Edits to a nanobody aimed at a YCII-related domain protein

Our target is a bacterial YCII-related domain-containing protein, and this is the sequence we work with: MKKGDKLFVRIDYKNNELETTSQDFQDHVEYLKGVAAERYFVGGGFNNATSGMIIFEAKDLEDAKLISQKDPIIERNLYTTEVYEWELLILSDF
The binder is a nanobody of 114 residues, and it starts out like this: QVQLVESGGGLVQVGGSLRLSCVVSGSDISFANVGWYRQAPGKRREMVADILYDGDIYYAGSVKGRFTISRDNAKKTSYLQMNNVKPEDTGVYYCRLFFWGSYWGQGTQVTVSS

Predicted starting complex, target first:
């Protein structure tokens, strides 16, 4: 990765009115494993919030939103999501 | 709404044992990691034990061999068995449910006395 590269940031927020089942999470994990197999991808949940975040490659913002909407936890309304195009400005020299 | 309620805290003598429970409502837990954290006065909250959804278990070095974490997914409950307690185990113990974010309980006080 270098300055000027573009990634997409997805931030998910739990819908507290709905209960997420074990199957919902299994489907979510399997979907994201498929996405991650094809591209740069990091994902995790926040320790100080009830939300998660993913950073990943996509063709453009429309593609990133489509990839995100197909995630079972988004499609089933268990989480809502925000997706941003993120241009890299500062990186470590390691 | 997801809620976590810890119980089983209290006063325990040095060298004694105590069992903490965390009951979850509003969510299935079989897909999530369940953890126990503690906070002594004036200190940061620290991990004590984690039991992951896949069954892997991790302990802080300070409690390994003395504490045991377990879970009963059917009862939506996690347990922390604290054996051979020491004064440094004093603090508020919180359970955590983690998947795509974290939910925390209110905490239960454990006080180790001589």
């Amino acid at each position: 990765m270098k300055k000027g590269d573009k990634l997409f940031v997805r931030i998910d927020y739990k819908n507290n009115e709905l209960e997420t089942t074990s199957q919902d999470f299994q489907d979510h994990v399997e979907y994201l494993k498929g996405v991650a197999a094809e591209r740069y991808f990091v994902g995790g949940g926040f320790n100080n919030a009830t939300s998660g975040m993913i950073i990943f490659e996509a063709k453009d913002l429309e593609d990133a939103k489509l990839i995100s909407q197909k995630d079972p936890i988004i499609e089933r309304n268990l989480y809502t999501t925000e997706v941003y195009e993120w241009e890299l400005l500062i990186l470590s020299d390691f | 709404q997801v809620q976590l309620v810890e119980s089983g805290g209290g006063l325990v003598q040095v060298g004694g044992s105590l069992r903490l429970s965390c009951v979850v409502s509003g969510s299935d837990i079989s897909f999530a990691n369940v953890g126990w954290y503690r906070q002594a006065p004036g200190k940061r909250r620290e991990m004590v034990a984690d039991i992951l959804y896949d069954g892997d278990i991790y302990y802080a070095g300070s409690v390994k061999g003395r504490f045991t974490i377990s879970r009963d997914n059917a009862k939506k409950t996690s347990y922390l068995q604290m054996n051979n307690v020491k004064p440094e185990d004093t603090g508020v113990y919180y359970c955590r449910l983690f998947f795509w974010g974290s939910y925390w309980g209110q905490g239960t006080q454990v006080t180790v006395s001589s």
Every structure and every binding effect I describe is computed, not measured; plausible as they may be, they remain predictions.

Trial 1 makes two edits in CDR3, the binder's third loop: arginine in place of Trp100 and glutamine in place of Tyr103. The predicted effect is strongly negative, and the parent sequence stays as it is. In the parent, Trp100 hydrogen-bonds to the target's Asp12 and packs against a broad patch that includes His28, Leu32, Gly44, Ile54 and Tyr79. Tyr103 rests on the target's Thr50. The model cannot place either new side chain reliably. A plausible reason is that arginine brings charge, and less flat surface, to a site filled by a large aromatic ring, though the pair can't be untangled.

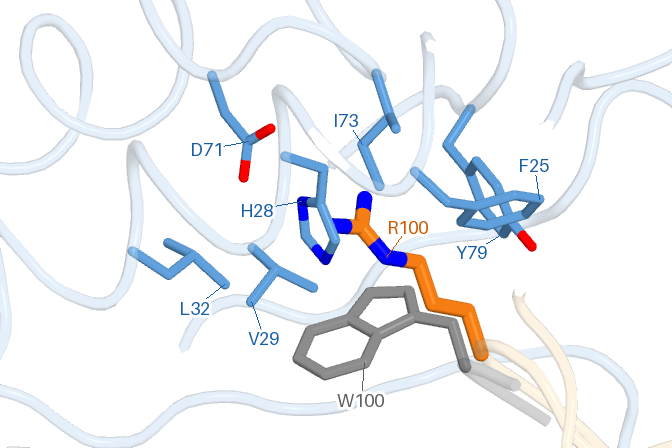
Arginine in place of Trp100, laid onto the earlier design's pose, near target residues Phe25, His28, Leu32 and Tyr79; the old side chain is gray, the new one orange and the target's residues blue. Here and below, any dashes link polar atoms that lie close in one sampled model; the text follows the consensus of the predictions, so the two can differ.

Trial 2 moves partly to CDR1, the first loop, with valine in place of Phe31, plus methionine in place of Arg96 in CDR3. The pair is predicted to weaken binding, so neither edit is kept. Phe31 packs on the target's Ser22 and Phe25, while Arg96 hydrogen-bonds to Asn47. Valine is smaller and has no ring, and methionine is a poor substitute for a hydrogen-bonding arginine. Either loss could matter, and the trial doesn't say which.

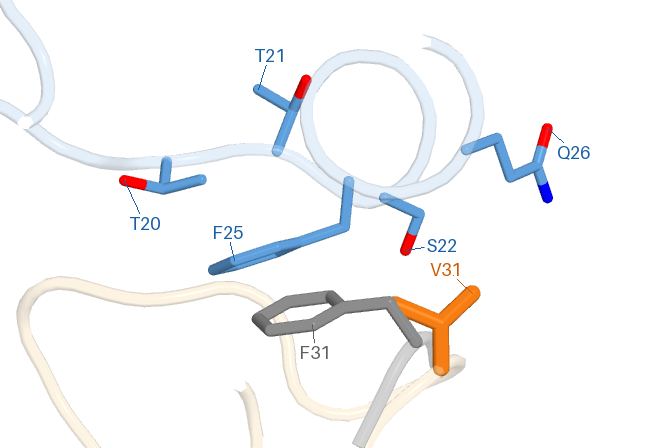
Valine in place of Phe31, with target residues Ser22, Phe25 and Gln26.

Trial 3 places leucine in place of Phe31 and tyrosine in place of Trp100. This variant underperforms the parent sequence in silico, and we move on without it. Both positions lose aromatic surface: leucine has no ring, and tyrosine has a smaller one than tryptophan. That may be costly where Phe31 meets Ser22 and Phe25, and where Trp100 spans its wide patch. The new contacts are too uncertain to read, so the blame stays shared.

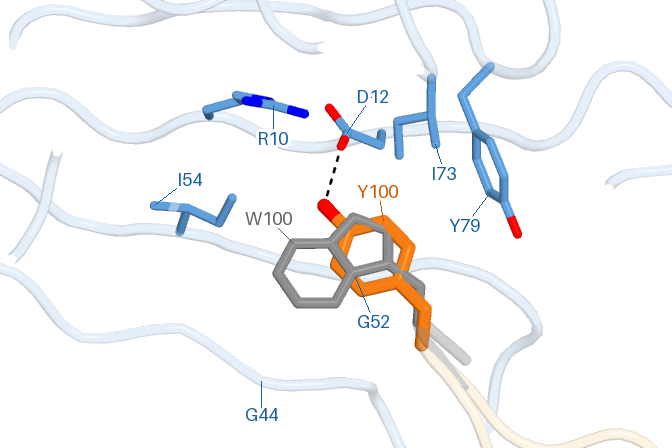
Tyrosine in place of Trp100, with target residues Asp12, Gly44, Ile54 and Tyr79.

Trial 4 is a single edit, tyrosine in place of Gly101, next door to that tryptophan. It is predicted to be highly deleterious. Gly101 makes only glancing contact with the target, along Gly45, Phe46, Ala49, Thr50 and Ser51. With no side chain, glycine fits where the two chains run close, and the likely trouble is that tyrosine is simply too bulky there. The model gives no trustworthy placement for it.

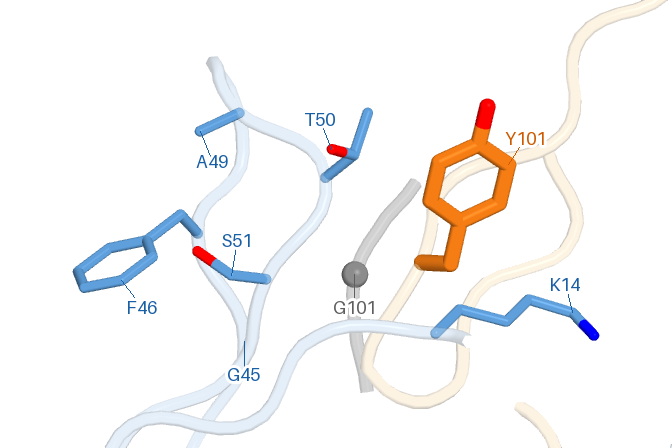
Tyrosine in place of Gly101, with target residues Gly45, Phe46, Ala49 and Thr50.

Trial 5 steps one residue along and puts proline in place of Ser102. The predicted effect is negative, and the serine remains. Ser102 does much of its work through its backbone, which hydrogen-bonds with the backbones of the target's Phe46 and Ala49. Its side chain also bonds to the backbone of Phe46, and it packs on Asn47. Proline has a rigid backbone with less capacity for hydrogen bonding, so it probably disturbs that pairing.

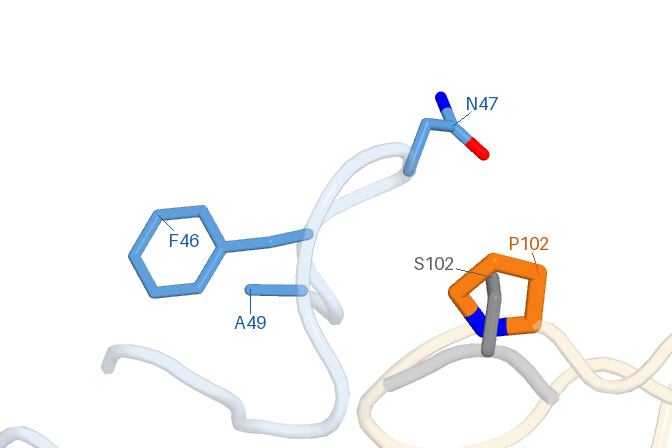
Proline in place of Ser102, with target residues Phe46, Asn47 and Ala49.

Trial 6 returns to Ser102 with arginine, and adds phenylalanine in place of Tyr103. Together they are predicted to weaken binding. Arginine is far larger than serine and may crowd the close backbone pairing with Phe46 and Ala49. Phenylalanine keeps the ring of Tyr103 but drops its hydroxyl. Neither residue settles into a dependable modelled position, and we can't assign the loss to one of them.

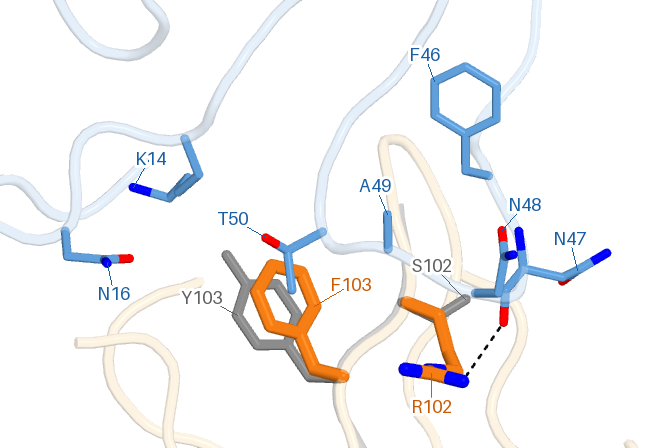
Arginine in place of Ser102 and phenylalanine in place of Tyr103, with target residues Lys14, Phe46, Asn47 and Thr50.

Trial 7 pairs lysine in place of Gly26, in CDR1, with histidine in place of Phe98, in CDR3. The pair outperforms the parent sequence in silico, so both edits carry forward. At position 26, the contact with the target's Glu19 is marginal before and after. At 98, phenylalanine packs on Gly45, and histidine keeps that contact while adding Asn47. A polar ring may suit the neighborhood of a polar asparagine better, but the two edits were never tested apart.

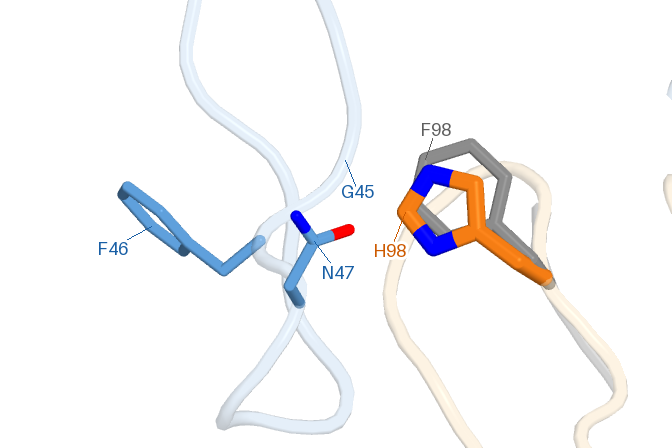
Histidine in place of Phe98, with target residues Gly45, Phe46 and Asn47.

Trial 8 tests tyrosine in place of Trp100 by itself, now in the new parent. It is predicted to be strongly deleterious. Here the tryptophan still bonds to Asp12 and packs on His28, Gly44, Ile54 and Tyr79, among others, and its backbone bonds to Tyr79 as well. Tyrosine is aromatic and can hydrogen-bond, so what it most clearly lacks is size. That is my inference, since its own contacts are not modelled with confidence.

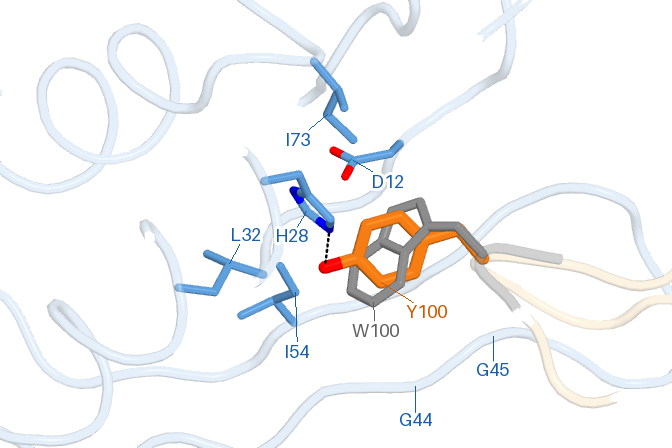
Tyrosine in place of Trp100, with target residues Asp12, His28, Gly44 and Ile54.

Trial 9 is leucine in place of Tyr103, alone. Its predicted effect is negative. Tyr103 packs on the target's Lys14 and Thr50, and leucine holds on to Thr50 but not Lys14. The neighbors shift too: His98 loses its packing on Gly45 and Asn47, while Arg96 gains packing on Asn47. Leucine offers no aromatic face and no hydroxyl, which may be why it covers less here.

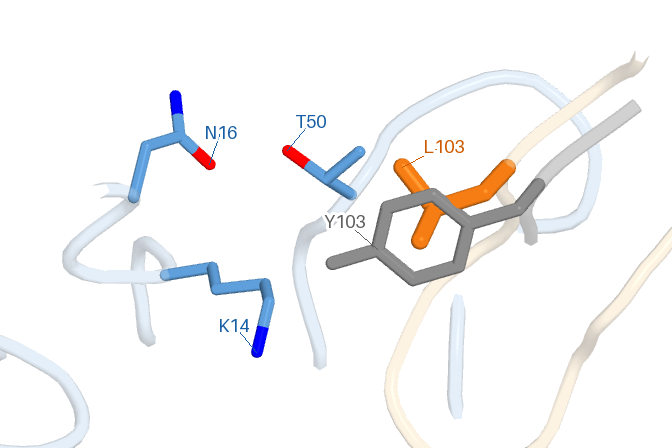
Leucine in place of Tyr103, with target residues Lys14, Asn16 and Thr50.

Trial 10 combines glutamine in place of Ser102 with glycine in place of Tyr103. Binding is predicted to weaken greatly, and the parent sequence stands. Glycine removes the whole side chain that covers Lys14 and Thr50, while glutamine puts a longer one beside Phe46, Asn47 and Ala49. Losing the tyrosine's surface is an obvious suspect, but the double edit doesn't isolate it.

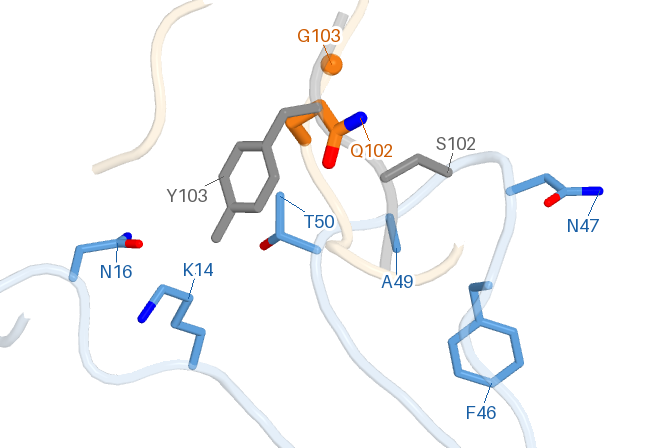
Glutamine in place of Ser102 and glycine in place of Tyr103, laid onto the earlier design's pose, with target residues Lys14, Phe46, Asn47 and Thr50.

Trial 11 puts leucine in place of Phe31 and tyrosine in place of Phe99. The pair is predicted to be deleterious. In this parent, Phe31 packs on the target's Ser22, Phe25, Gln26 and Val29, and Phe99 packs on Phe25 and Val29. So both edits touch the same greasy patch. Tyrosine adds a polar group there and leucine removes a ring; either might hurt, and the uncertain model can't choose between them.

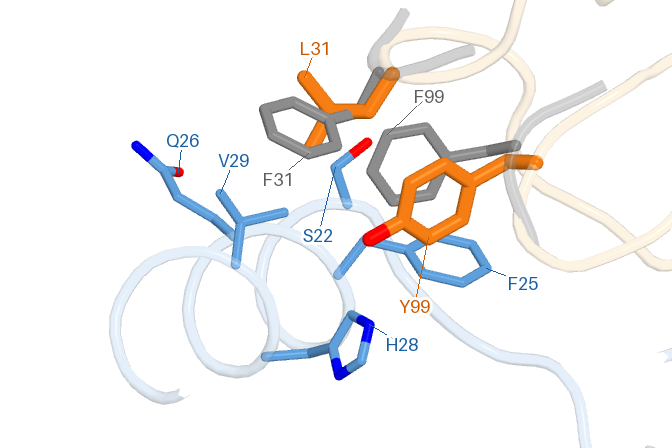
Leucine in place of Phe31 and tyrosine in place of Phe99, with target residues Ser22, Phe25, Gln26 and Val29.

Trial 12 goes back to Tyr103, this time with methionine. The variant underperforms in silico. Methionine is reasonably long and nonpolar, but it is flexible and has no ring. As with leucine, the missing aromatic surface over Lys14 and Thr50 is a reasonable explanation, though the new side chain's position is unclear.

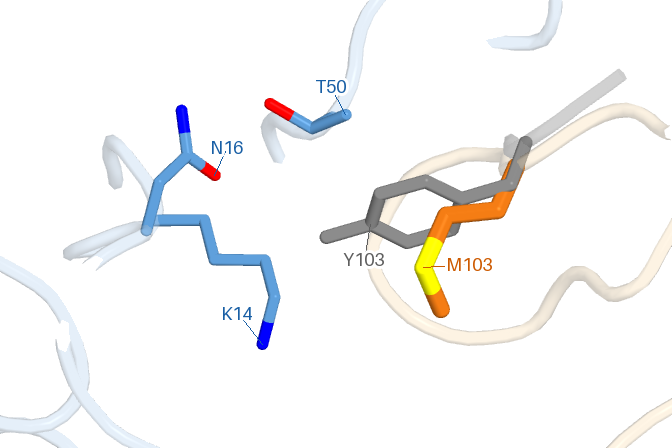
Methionine in place of Tyr103, with target residues Lys14, Asn16 and Thr50.

Trial 13 brings leucine in place of Phe31 together with aspartate in place of Trp100. The predicted effect is severely negative. Aspartate is small and negatively charged, and it would sit where tryptophan meets the target's Asp12, another negative charge. Lost surface and like charges both argue against it. The leucine may contribute too, so the result belongs to the pair.

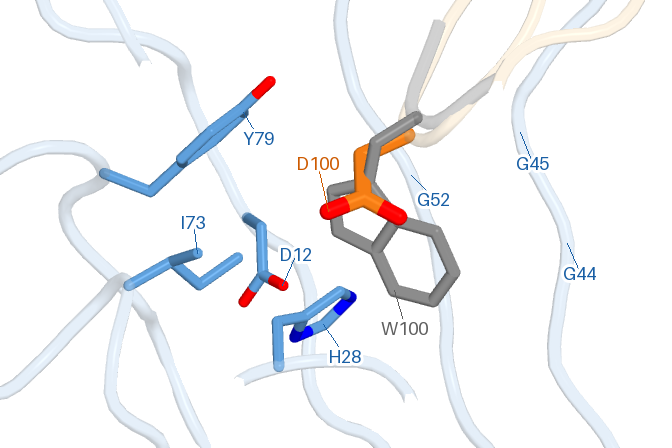
Aspartate in place of Trp100, with target residues Asp12, His28, Gly44 and Tyr79.

Trial 14 has glycine in place of Phe99 and asparagine in place of Tyr103. This is predicted to weaken binding by a wide margin. Glycine leaves nothing to pack on Phe25 and Val29, and asparagine is a small polar stand-in for the tyrosine on Lys14 and Thr50. Two patches of side-chain surface shrink at once, which probably explains the drop, in proportions we can't know.

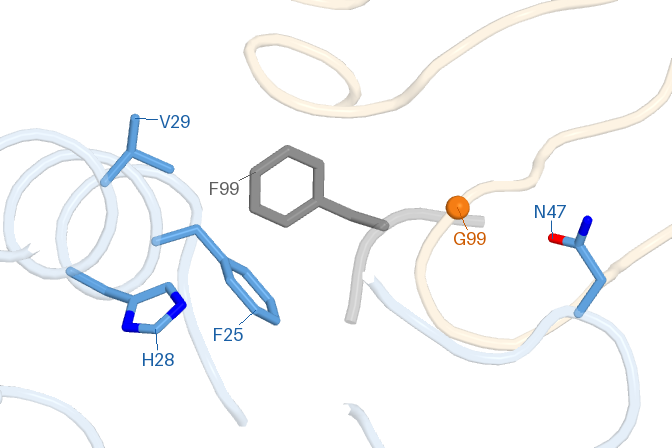
Glycine in place of Phe99, with target residues Phe25, His28 and Val29.

Trial 15 places tyrosine in place of Phe31 and asparagine in place of Ser102. It is predicted to be deleterious, even though much of the interface survives. Tyr31 keeps all four of the phenylalanine's packing partners, and its backbone gains a hydrogen bond to Ser22. Asn102 keeps its backbone pairing with Ala49 but loses the pairing with Phe46. His98 gains bonds to the backbones of Gly45 and Phe46, yet stops packing on Asn47. The lost pairing at Phe46 may be the cost, but the contacts don't settle it.

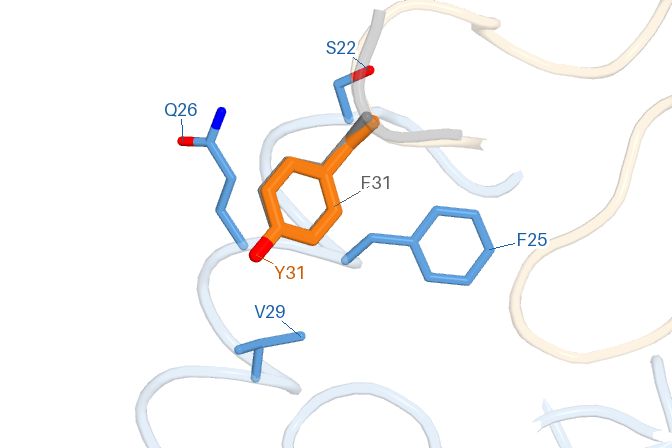
Tyrosine in place of Phe31, with target residues Ser22, Phe25, Gln26 and Val29.

Trial 16 sets asparagine in place of Ala32, in CDR1, and alanine in place of Ser102. The predicted effect is positive, and both edits join the parent sequence. Asn32 only grazes the target's Phe25, where alanine had no steady contact. Ala102 gives up the serine's side-chain bonds to the backbones of Phe46 and Asn47, but keeps the backbone pairing with Phe46 and Ala49 and the packing on Asn47. His98 also gains a bond to the backbone of Gly45. Small size at 102 seems compatible with that pairing, though we can't credit either edit alone.

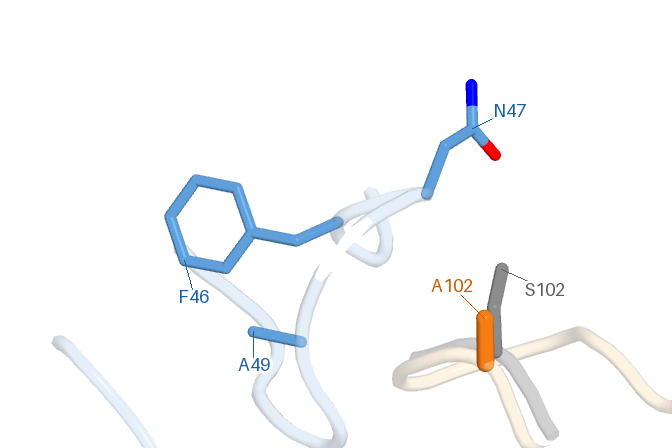
Alanine in place of Ser102, with target residues Phe46, Asn47 and Ala49.

Trial 17 is one edit, leucine in place of Phe99. It is predicted to strengthen binding considerably, and it carries forward. Leu99 still packs on Phe25, and its backbone now pairs with that of Gly45. Its own contact with Val29 goes, but Tyr53, in CDR2, picks up Val29. Asn32 now packs on Phe25, and Trp100 trades Phe25 for Met53. A smaller greasy side chain perhaps lets the neighbors settle closer.

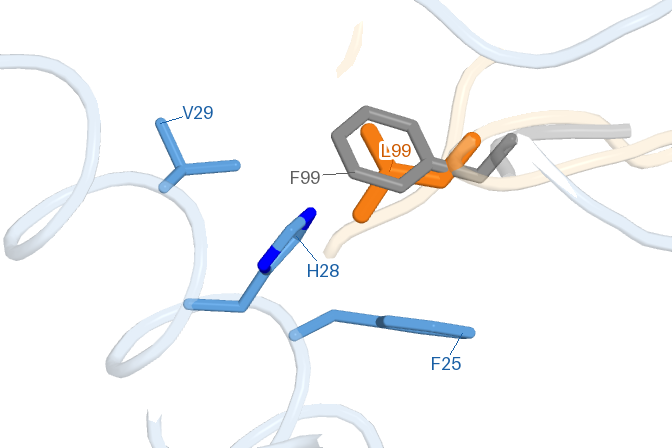
Leucine in place of Phe99, with target residues Phe25, His28 and Val29.

Trial 18 puts glutamate in place of Ser30 and arginine in place of Tyr103. The pair is predicted to be deleterious, and neither edit is kept. Arg103 still packs on Lys14 and Thr50, but now sets one positive charge near another. Glu30 reaches Ser22 through its backbone rather than its side chain. Phe31 loses its contacts with Ser22, and Leu99 loses its pairing with Gly45. Charge repulsion at Lys14 may be part of the story.

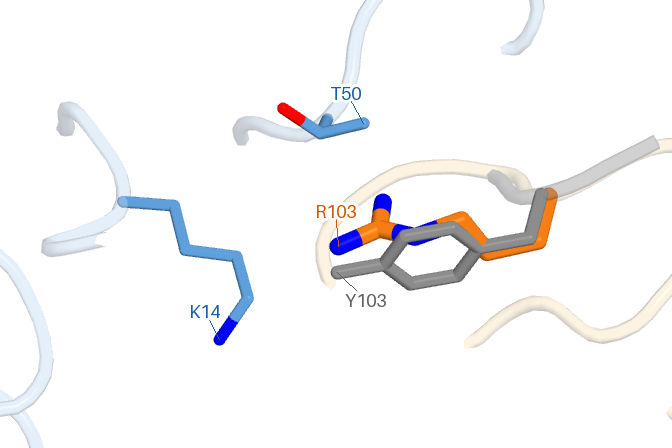
Arginine in place of Tyr103, with target residues Lys14 and Thr50.

That is the last trial, so the overall best is the parent sequence from trial 17, predicted to bind far better than the start. It carries Lys26, Asn32, His98, Leu99 and Ala102: QVQLVESGGGLVQVGGSLRLSCVVSKSDISFNNVGWYRQAPGKRREMVADILYDGDIYYAGSVKGRFTISRDNAKKTSYLQMNNVKPEDTGVYYCRLHLWGAYWGQGTQVTVSS

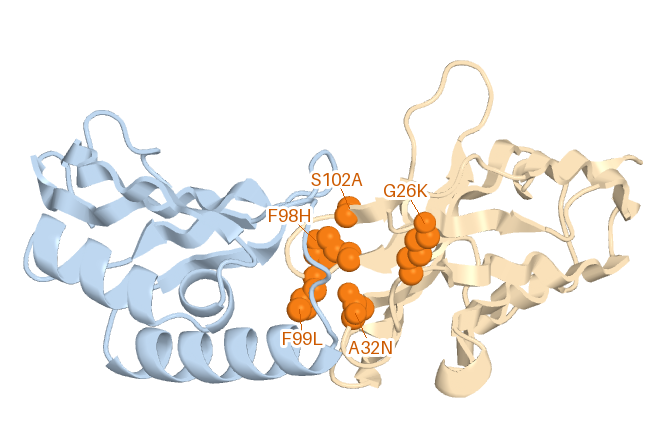
The whole final complex, with the target pale blue, the binder pale orange and the side chains that differ from the start shown as orange spheres.

So what does this target want from a binder? The predictions favor a large aromatic anchor at position 100. Tryptophan spans the patch from Asp12 and His28 to Tyr79, and tyrosine alone is a poor replacement; the charged residues also fail, though in paired edits. Beside it, keep Gly101, since the one larger residue tried there does badly.

At 99, they favor leucine, a mid-sized greasy side chain against Phe25. Tyrosine and glycine fare worse there, but only alongside other edits. At 103, keep tyrosine over Lys14 and Thr50. Leucine and methionine fail alone, and every other substitute fails in a pair.

At 102, protect the backbone pairing with Phe46 and Ala49. Alanine is compatible with it, proline is best avoided, and larger side chains look unpromising. Histidine at 98 suits the stretch by Gly45, with the caveat that it arrived together with Lys26, which hardly meets the target.

In CDR1, hold Phe31 against Ser22, Phe25, Gln26 and Val29, and keep Ser30 near Ser22. The evidence there is softer, because every edit at those two positions came with a partner. The same goes for Arg96 and its bond to Asn47.